Target, 3'(2'),5'-bisphosphate nucleotidase 1 from Strongyloidea: MSKSICLDCFCFHVVVWVDPLDGTSEVALAVKNKDFALLEQITVLIGIARRGRPIAGVIHQPFHKNTGRTIWAIQGCGVHGIVPARAQQQRVVVTTRSHLNQSVIDALNALKEKGLVDAVEKFGGAGYKVIKVLEGSAAYVFASSGCKKWDTCAVEAVLNAAGGQLTDISGRYLCYDPTVQRNNTGGVLASASWVNHQDYIRSIPKSLKDQLPEIVAGLTTS

Starting binder, a 65-residue minibinder: RTFKEDYKKHKKAFVRIMEHLYKRERRRGDEDEDEDEREFDEVVRVVFELLDRTYRYLEKILKGR

The two are predicted to dock like this:
């Protein structure tokens, strides 16, 4: 299986972030339990950044229905391969299926207390969860470390082109320079165009934000 | 059931993006066309090799079920 990569393209002044398979846990479970419906949650991600920010992305869902789906965007050129959903009556928040630690639970409870979450849905794959936001979920909230730059670059580019927004849970933009820490240790919060991103950010307790710093000493060399 | 048609779209979308970016750099006074073309070709080659490996892996998973 190919590993995720970061390619510094100095002549074009871009960095290419590739996750050749997001959702490896879902592949493992599909094989182990013979539950091949889980394969719909995997994605193949190509993100392209300039000056540390995403400017284009390609998302491939190889098992979407029977034929697969390719979603892509270039900054300023709209979203292709999907029609982003309009405002929904119910605010669904999506989060991880397999790593519901206490910080993730606490963040979701705080959002519920503020009226920002009517239902929670759990899926694998960071790419797939951002696709759920494009399809009508209000937000993807992951108040934990473990998501990588190659998991978010492509989907942030596509979400931005759809009018949504992705930050860490403290509201900081992710940096995609070729030398950055690969781990998104500040967590991930992606919101649909029809909700207020800052309402979600402000509603997460400061104590959780303090546990999820942007940079963790000893990880900056990876 | 076949990855082939949508997989071609995936490759084409990446190439379209890279071509768009290549045109923008040429407009900014890029004078070393040979090195830019080599980098373009190399980046596409490396990414396509990774995608092809992923595609072959996923086909093995389907065959083994």
């Amino acid at each position: 299986m190919s590993k995720s990569i970061c390619l510094d393209c100095f002549c074009f002044h871009v960095v290419v972030w590739v996750d050749p398979l997001d959702g490896t846990s879902e592949v493992a479970l599909a094989v182990k339990n013979k539950d091949f419906a889980l394969l719909e949650q995997i994605t193949v991600l190509i993100g392209i950044a300039r000056r540390g920010r995403p400017i284009a992305g390609v998302i491939h869902q190889p098992f979407h229905k029977n034929t697969g789906r390719t979603i892509w965007a270039i900054q300023g050129c709209g979203v292709h391969g999907i029609v982003p959903a309009r405002a929904q009556q119910q605010r669904v928040v999506v989060t991880t299926r397999s790593h519901l630690n206490q910080s993730v639970i606490d963040a979701l409870n705080a959002l519920k207390e503020k009226g920002l979450v009517d239902a929670v849905e759990k899926f694998g794959g960071a790419g797939y969860k951002v696709i759920k936001v494009l399809e009508g979920s209000a937000a993807y909230v992951f108040a934990s470390s473990g998501c990588k730059k190659w998991d978010t670059c492509a989907v942030e580019a596509v979400l931005n082109a759809a009018g949504g927004q992705l930050t860490d849970i403290s509201g900081r933009y992710l940096c995609y320079d070729p030398t950055v820490q690969r781990n998104n240790t500040g967590g991930v919060l992606a919101s649909a165009s029809w909700v207020n991103h800052q309402d979600y950010i402000r509603s997460i307790p400061k104590s959780l934000k303090d546990q999820l710093p942007e940079i963790v000493a000893g990880l900056t060399t990876s | 059931r076949t990855f082939k048609e949508d997989y071609k779209k995936h490759k084409k979308a990446f190439v379209r993006i890279m071509e768009h970016l290549y045109k923008r750099e040429r407009r900014r006074g890029d004078e070393d066309e040979d090195e830019d073309e080599r980098e373009f070709d190399e980046v596409v080659r490396v990414v396509f090799e990774l995608l092809d490996r992923t595609y072959r892996y996923l086909e093995k998973i389907l065959k083994g079920r």

The binder lays two helices across a largely hydrophobic set of target strands, including Val44, Ile46, Ile48, Val58 and His60. Target loops carrying Cys11, Phe12, Pro20 and Phe63 border the site. Every structure and binding outcome here is a computational prediction, not a measurement. All mutations are in the binder, and the starting sequence serves as the first lead.

## Design 1

Q: How do glutamine in place of Tyr7 and tyrosine in place of Leu62 change binding?

A: They are predicted to boost it. In the first helix, Gln7 gives up the old contact with target His60. In the second, Tyr62 keeps leucine's contact with target Phe63, and pairing aromatic rings may help, though neither mutation is tested alone. Both carry forward into the current lead.

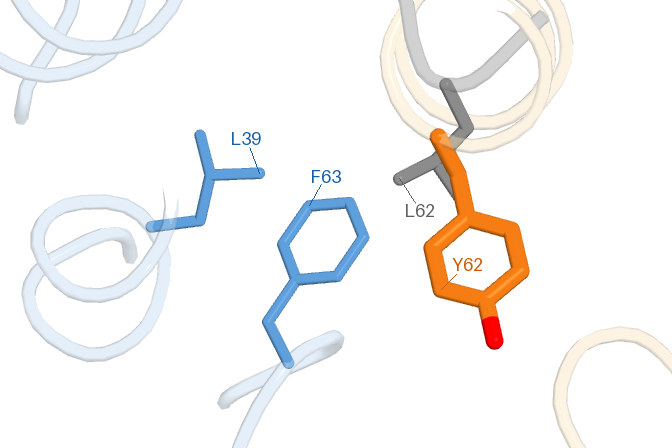
Tyrosine in place of Leu62 near target Leu39 and Phe63, with the old side chain gray, the new one orange and target residues blue. Throughout, dashed lines are the polar contacts of just the one model drawn; the description keeps to bonds found in a majority of the models.

## Design 2

Q: Should leucine in place of Phe3, arginine in place of Glu25 and histidine in place of Tyr57 go into affinity maturation?

A: No; they are predicted to undermine binding. Leu3 keeps target Pro62 and Phe63, but Arg25 forfeits a salt bridge to target Arg50. Tyr57 covers target Met1, Leu21 and Val27, whereas the smaller histidine only grazes Leu21. Lost hydrophobic cover and the charge reversal are both plausible causes.

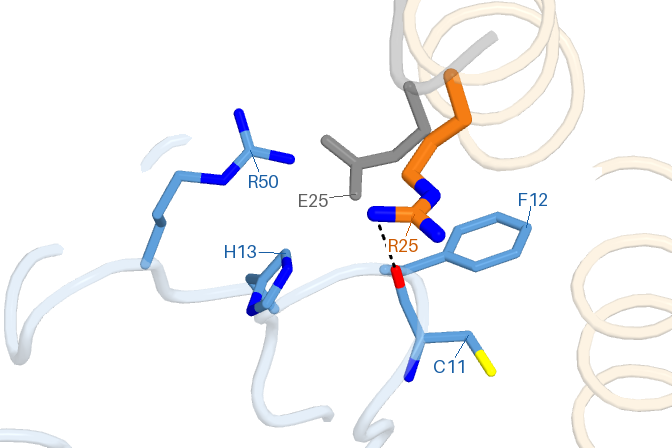
Arginine in place of Glu25, with target Cys11, Phe12, His13 and Arg50.

## Design 3

Q: What consequence do glutamate in place of Arg28, glutamine in place of Thr54 and phenylalanine in place of Leu58 have for binding?

A: Essentially none is predicted, so the current lead stays. Glu28 removes a positive charge near target Arg50. Gln54 trades threonine's hydrogen bond to the target's Pro20 backbone for bonds to Ser2. Phe58 adds target Val44 to leucine's hydrophobic partners, without evident benefit.

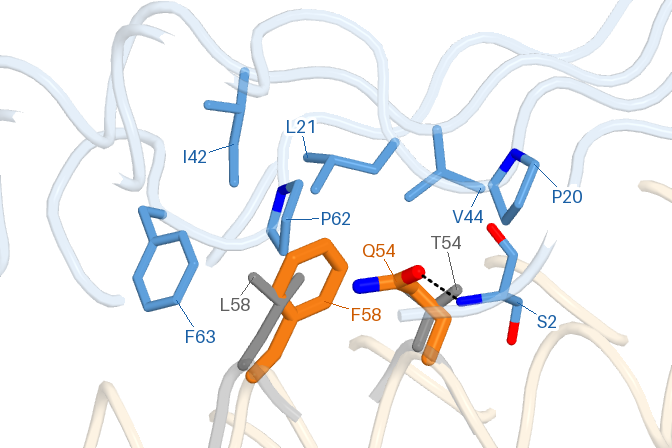
Phenylalanine in place of Leu58 and glutamine in place of Thr54, with target Ser2, Pro20, Val44 and Phe63.

## Design 4

Q: With phenylalanine in place of both His10 and Leu58, is the binder predicted to bind less well than the current lead?

A: No, comparable binding is predicted, and neither is kept. Phe10 retains target Val44, Val58 and His60 and adds Ile46, while Phe58 again reaches Val44. Nearby, binder Ala13 and Phe14 lose contacts, perhaps offsetting the gains.

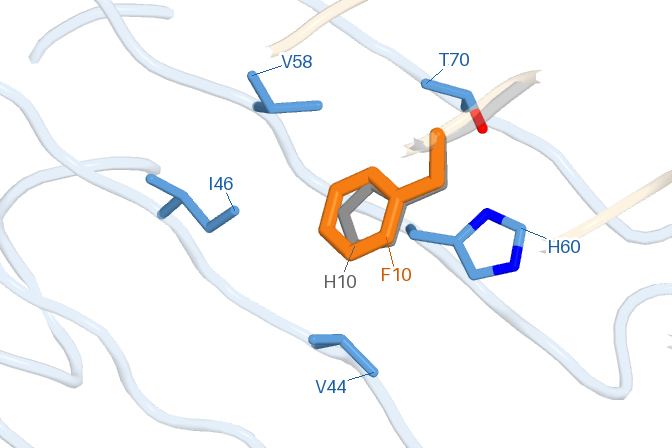
Phenylalanine in place of His10, with target Val44, Ile46, Val58 and His60.

## Design 5

Q: How do leucine in place of Val43, alanine in place of Leu51 and tryptophan in place of Arg53 change binding?

A: They erode predicted binding severely. On the second helix, Leu43 extends from target Cys9 to Leu7 and Val16, and Trp53 finds target Met1. Ala51, however, loses target Ile46. A cavity there or crowding at position 43 could outweigh the added contacts.

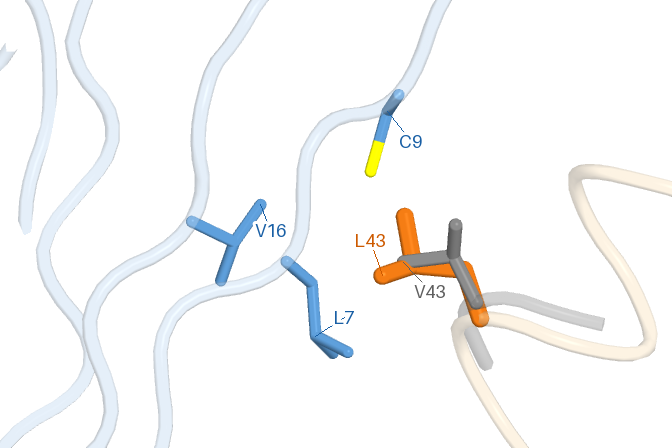
Leucine in place of Val43, with target Leu7, Cys9 and Val16.

## Design 6

Q: Should glutamate in place of Arg16, leucine in place of Ile17 and arginine in place of Tyr22 be taken forward?

A: They are optional; predicted binding seems unaffected, and the current lead stands. Glu16 lets go of target Trp72. Leu17 keeps target Trp72 and Ile74 while exchanging Ile48 and Ala56 for Val58, a similar hydrophobic setting. Arg22, like tyrosine, rests against target Phe12.

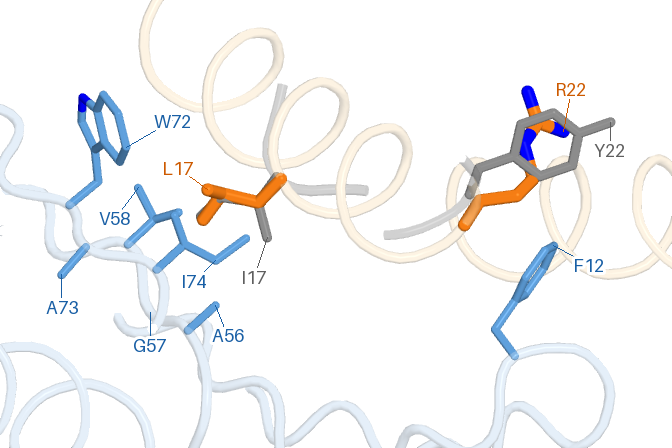
Leucine in place of Ile17 and arginine in place of Tyr22, with target Phe12, Val58, Trp72 and Ile74.

## Design 7

Q: What happens to binding with phenylalanine in place of His10, glutamate in place of Arg16 and arginine in place of Glu39?

A: It is predicted to become stronger, and all three enter the current lead. Phe10 adds target Ile46 and Ile59, suiting this nonpolar surface, while Glu16 releases target Trp72. Arg39 swaps hydrogen bonds to the target backbone at residues 10 to 12 for one at Asp8. Phe10 and Glu16 have each appeared in neutral designs, so the gain may depend on the combination.

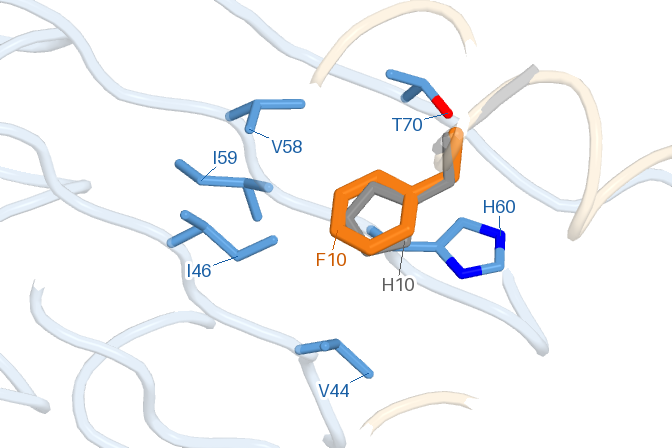
Phenylalanine in place of His10, with target Val44, Ile46, Val58, Ile59 and His60.

## Design 8

Q: Would one expect lysine in place of Tyr22, histidine in place of Phe40 and threonine in place of Val46 to weaken binding?

A: No, similar binding is expected, and the current lead stays. Lys22 and His40 shift from target Phe12 to the target's nearby Phe10. Thr46, shaped much like valine, still meets target Leu7. This edge appears to tolerate polar side chains.

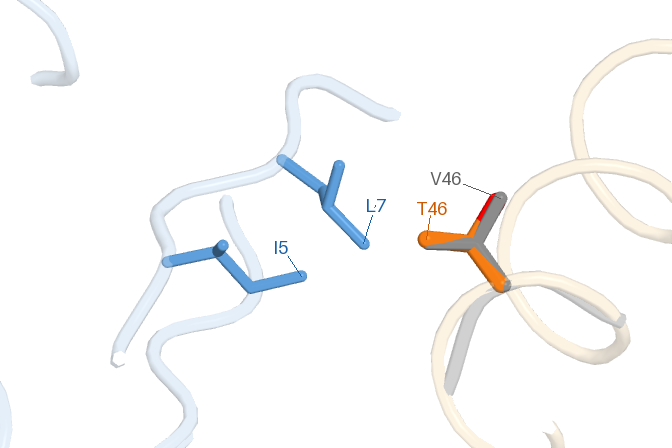
Threonine in place of Val46, with target Ile5 and Leu7.

## Design 9

Q: Briefly, how do tryptophan in place of Phe14, phenylalanine in place of Tyr22 and leucine in place of Thr54 affect binding?

A: Predicted binding falls sharply, and no reliable bound arrangement emerges. In the current lead, Phe14 sits on target Ile46 and Val58, Tyr22 on Phe12, and Thr54 hydrogen-bonds to target Ser2 and the Pro20 backbone. Tryptophan may be too bulky, and leucine's side chain cannot form those bonds, but both explanations are inferences.

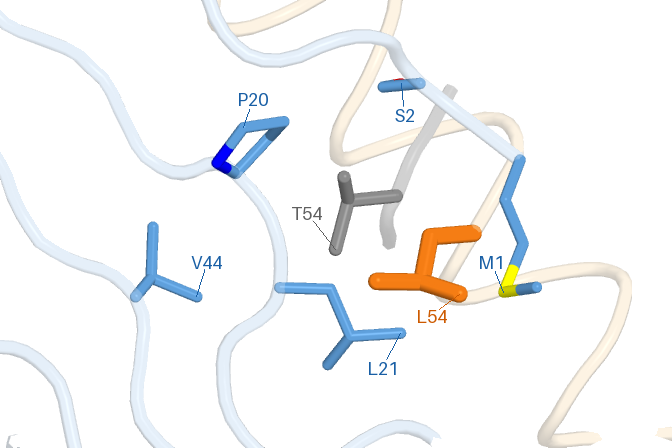
Leucine in place of Thr54, overlaid on the earlier design's pose, with target Ser2, Pro20 and Leu21.

## Design 10

Q: Should isoleucine in place of Phe3, asparagine in place of Asp36 and tryptophan in place of Arg39 go into affinity maturation?

A: No; they seem to undermine predicted binding badly. Ile3 keeps target Phe63, and Asn36 moves from target Cys11 to Phe12. Trp39 leaves Cys11 and spreads over target Asp8, Cys9, Phe12 and Val16. Binder Phe10 and Phe14 each lose some packing, so the large ring may unsettle the fit, though it is not tested alone.

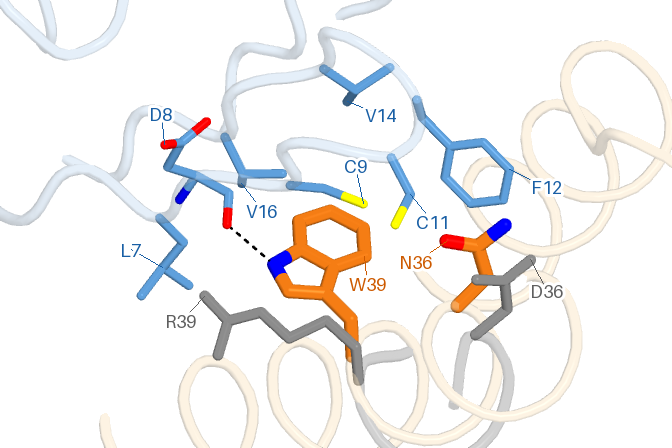
Tryptophan in place of Arg39 and asparagine in place of Asp36, with target Asp8, Cys9, Cys11, Phe12 and Val16.

## Design 11

Q: What consequence do isoleucine in place of Ala13 and alanine in place of Phe40 have for binding?

A: Binding is essentially unchanged in the prediction, and neither is adopted. The larger Ile13 turns glancing contacts with target Thr70 and Trp72 into firmer ones. Ala40 still touches target Phe12, suggesting that the ring is dispensable.

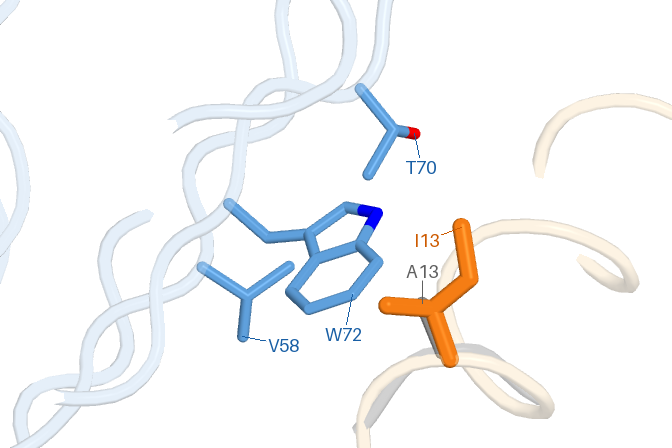
Isoleucine in place of Ala13, with target Val58, Thr70 and Trp72.

## Design 12

Q: Would one anticipate a drop in predicted binding with tryptophan in place of Ile17, lysine in place of Arg39 and valine in place of Thr54?

A: Yes, binding is predicted to be much weaker, with no dependable placement on the target. Ile17 fits against target Val58, Trp72 and Ile74, where tryptophan may lack room. Valine matches threonine's shape but lacks its hydrogen-bonding hydroxyl. Lys39 keeps arginine's charge, and the blame cannot be divided.

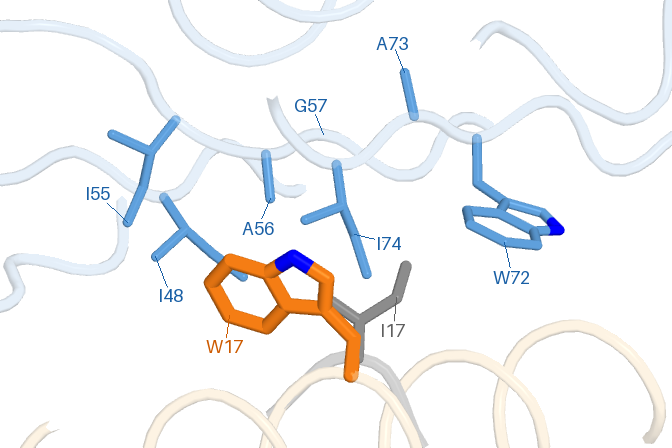
Tryptophan in place of Ile17, overlaid on the earlier design's pose, with target Ile48, Ala56, Trp72 and Ile74.

## Design 13

Q: How do alanine in place of Glu25 and glutamate in place of Arg39 change binding?

A: They leave predicted binding about as it is, so the current lead remains. Ala25 drops the salt bridge to target Arg50, while Glu39 regains its hydrogen bonds to the target backbone at residues 10 to 12. The changes may cancel, but neither the bridge nor Arg39 looks indispensable.

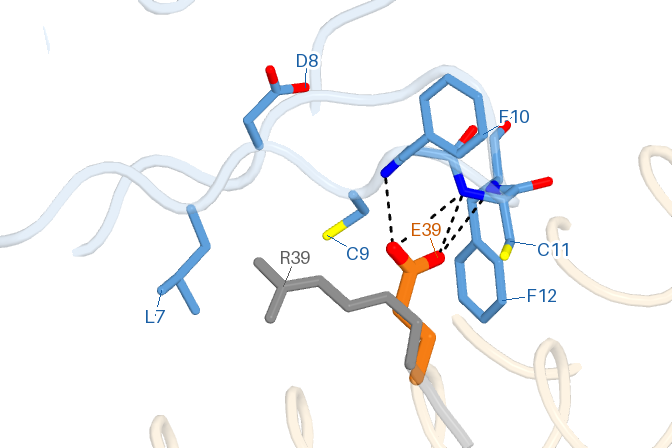
Glutamate in place of Arg39, with target Asp8, Cys9, Phe10, Cys11 and Phe12.

## Design 14

Q: Should phenylalanine in place of Leu58 and glutamine in place of Arg65 be taken forward?

A: No; they are predicted to weaken binding. Phe58 again adds target Val44, and the terminal Gln65 keeps target Phe36. Binder Phe14 and Ile17 lose target Val58, hinting at a shifted first helix. Since Phe58 appears in neutral designs too, Gln65 or the changed background may contribute.

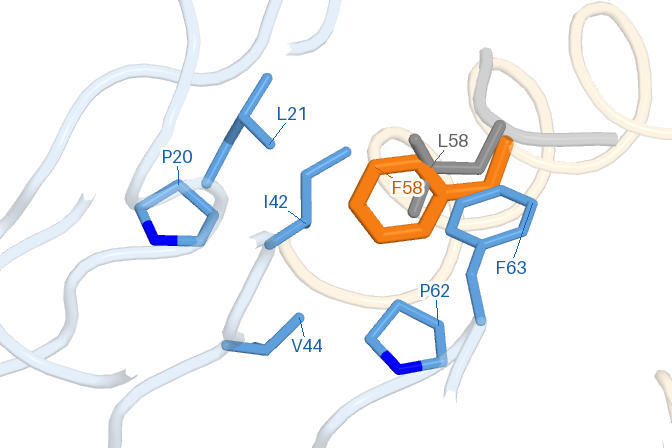
Phenylalanine in place of Leu58, with target Leu21, Ile42, Val44, Pro62 and Phe63.

## Design 15

Q: What follows for binding from arginine in place of Ile17, isoleucine in place of Leu21 and leucine in place of Arg27?

A: Modelled binding becomes far weaker, and the binder's position is uncertain. Arg17 would bring a charge into the hydrophobic patch that isoleucine fills, a likely penalty. Ile21, which branches closer to the backbone than leucine, may also disturb the fit against target Ile48 and Ile55. Arg27, in the binder's loop, has no lasting contact to lose.

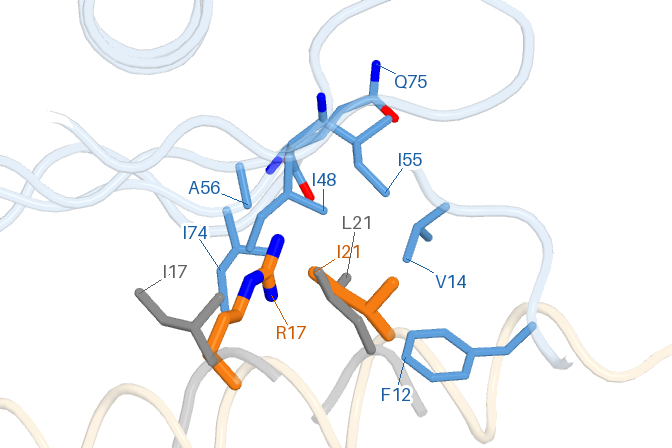
Arginine in place of Ile17 and isoleucine in place of Leu21, overlaid on the earlier design's pose, with target Ile48, Ile55 and Ile74.

## Design 16

Q: Would one expect lysine in place of Arg26 and leucine in place of Arg53 to reduce binding?

A: No, comparable binding is expected, and the current lead stays. Lys26 loses only faint contacts with target Cys11 and Phe12, and position 53 just brushes target Ser2 either way. Both appear peripheral.

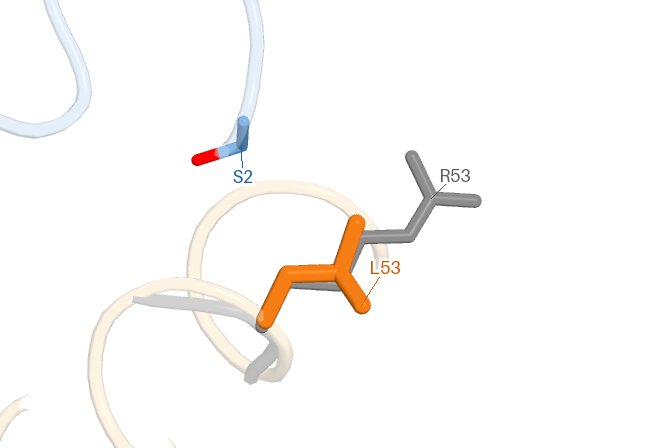
Leucine in place of Arg53, with target Ser2.

## Design 17

Q: How do methionine in place of Arg1, glutamate in place of Arg24 and aspartate in place of Glu25 change binding?

A: They leave predicted binding much the same and are not adopted. Met1 of the binder loses target Thr67. The shorter Asp25 gives up target Arg50 and hydrogen-bonds to His13, while Glu24 takes over the salt bridge, possibly compensating.

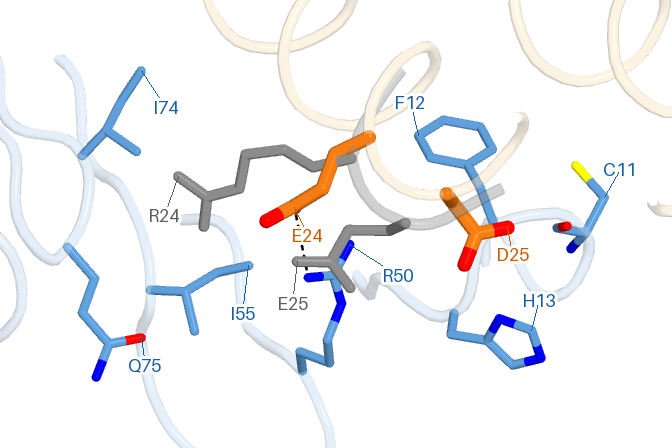
Aspartate in place of Glu25 and glutamate in place of Arg24, with target Phe12, His13 and Arg50.

## The overall best

Design 7 is the best, combining Gln7, Phe10, Glu16, Arg39 and Tyr62. Its modelled interface is confident, and its predicted binding is far better than the starting binder's.

Final sequence: RTFKEDQKKFKKAFVEIMEHLYKRERRRGDEDEDEDERRFDEVVRVVFELLDRTYRYLEKIYKGR

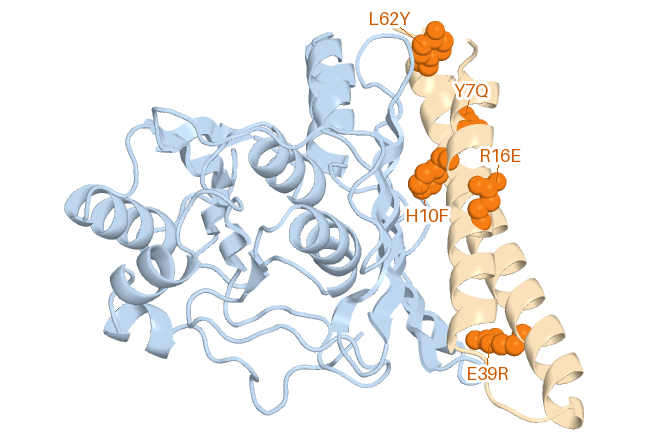
The final complex, with the target pale blue, the binder pale orange and side chains that differ from the start as orange spheres.

## What this target wants

The predictions favor well-fitted hydrophobic side chains on both binder helices. On the first, Phe10 and Phe14 cover the target strands around Ile46 and Val58, position 17 suits isoleucine or leucine, and Leu21 meets target Ile48 and Ile55. On the second, they favor keeping Val43 and Leu51, with Tyr57, Leu58 and Tyr62 covering the region around target Leu21, Val27 and Phe63. Position 54 appears to need a hydrogen-bonding side chain, such as threonine or glutamine, near target Ser2 and Pro20.

Binder positions 22, 26, 40 and 46 seem more forgiving. Position 39 accepts arginine or glutamate, and a salt bridge to target Arg50 looks optional.

The predictions argue against tryptophan at binder positions 14, 17 or 39, arginine at 17 or 25, leucine or valine at 54, and smaller residues at 51 or 57. Each warning comes from mutations made in groups, so these are suspects rather than proven causes. Extra contacts alone do not reliably improve predicted binding.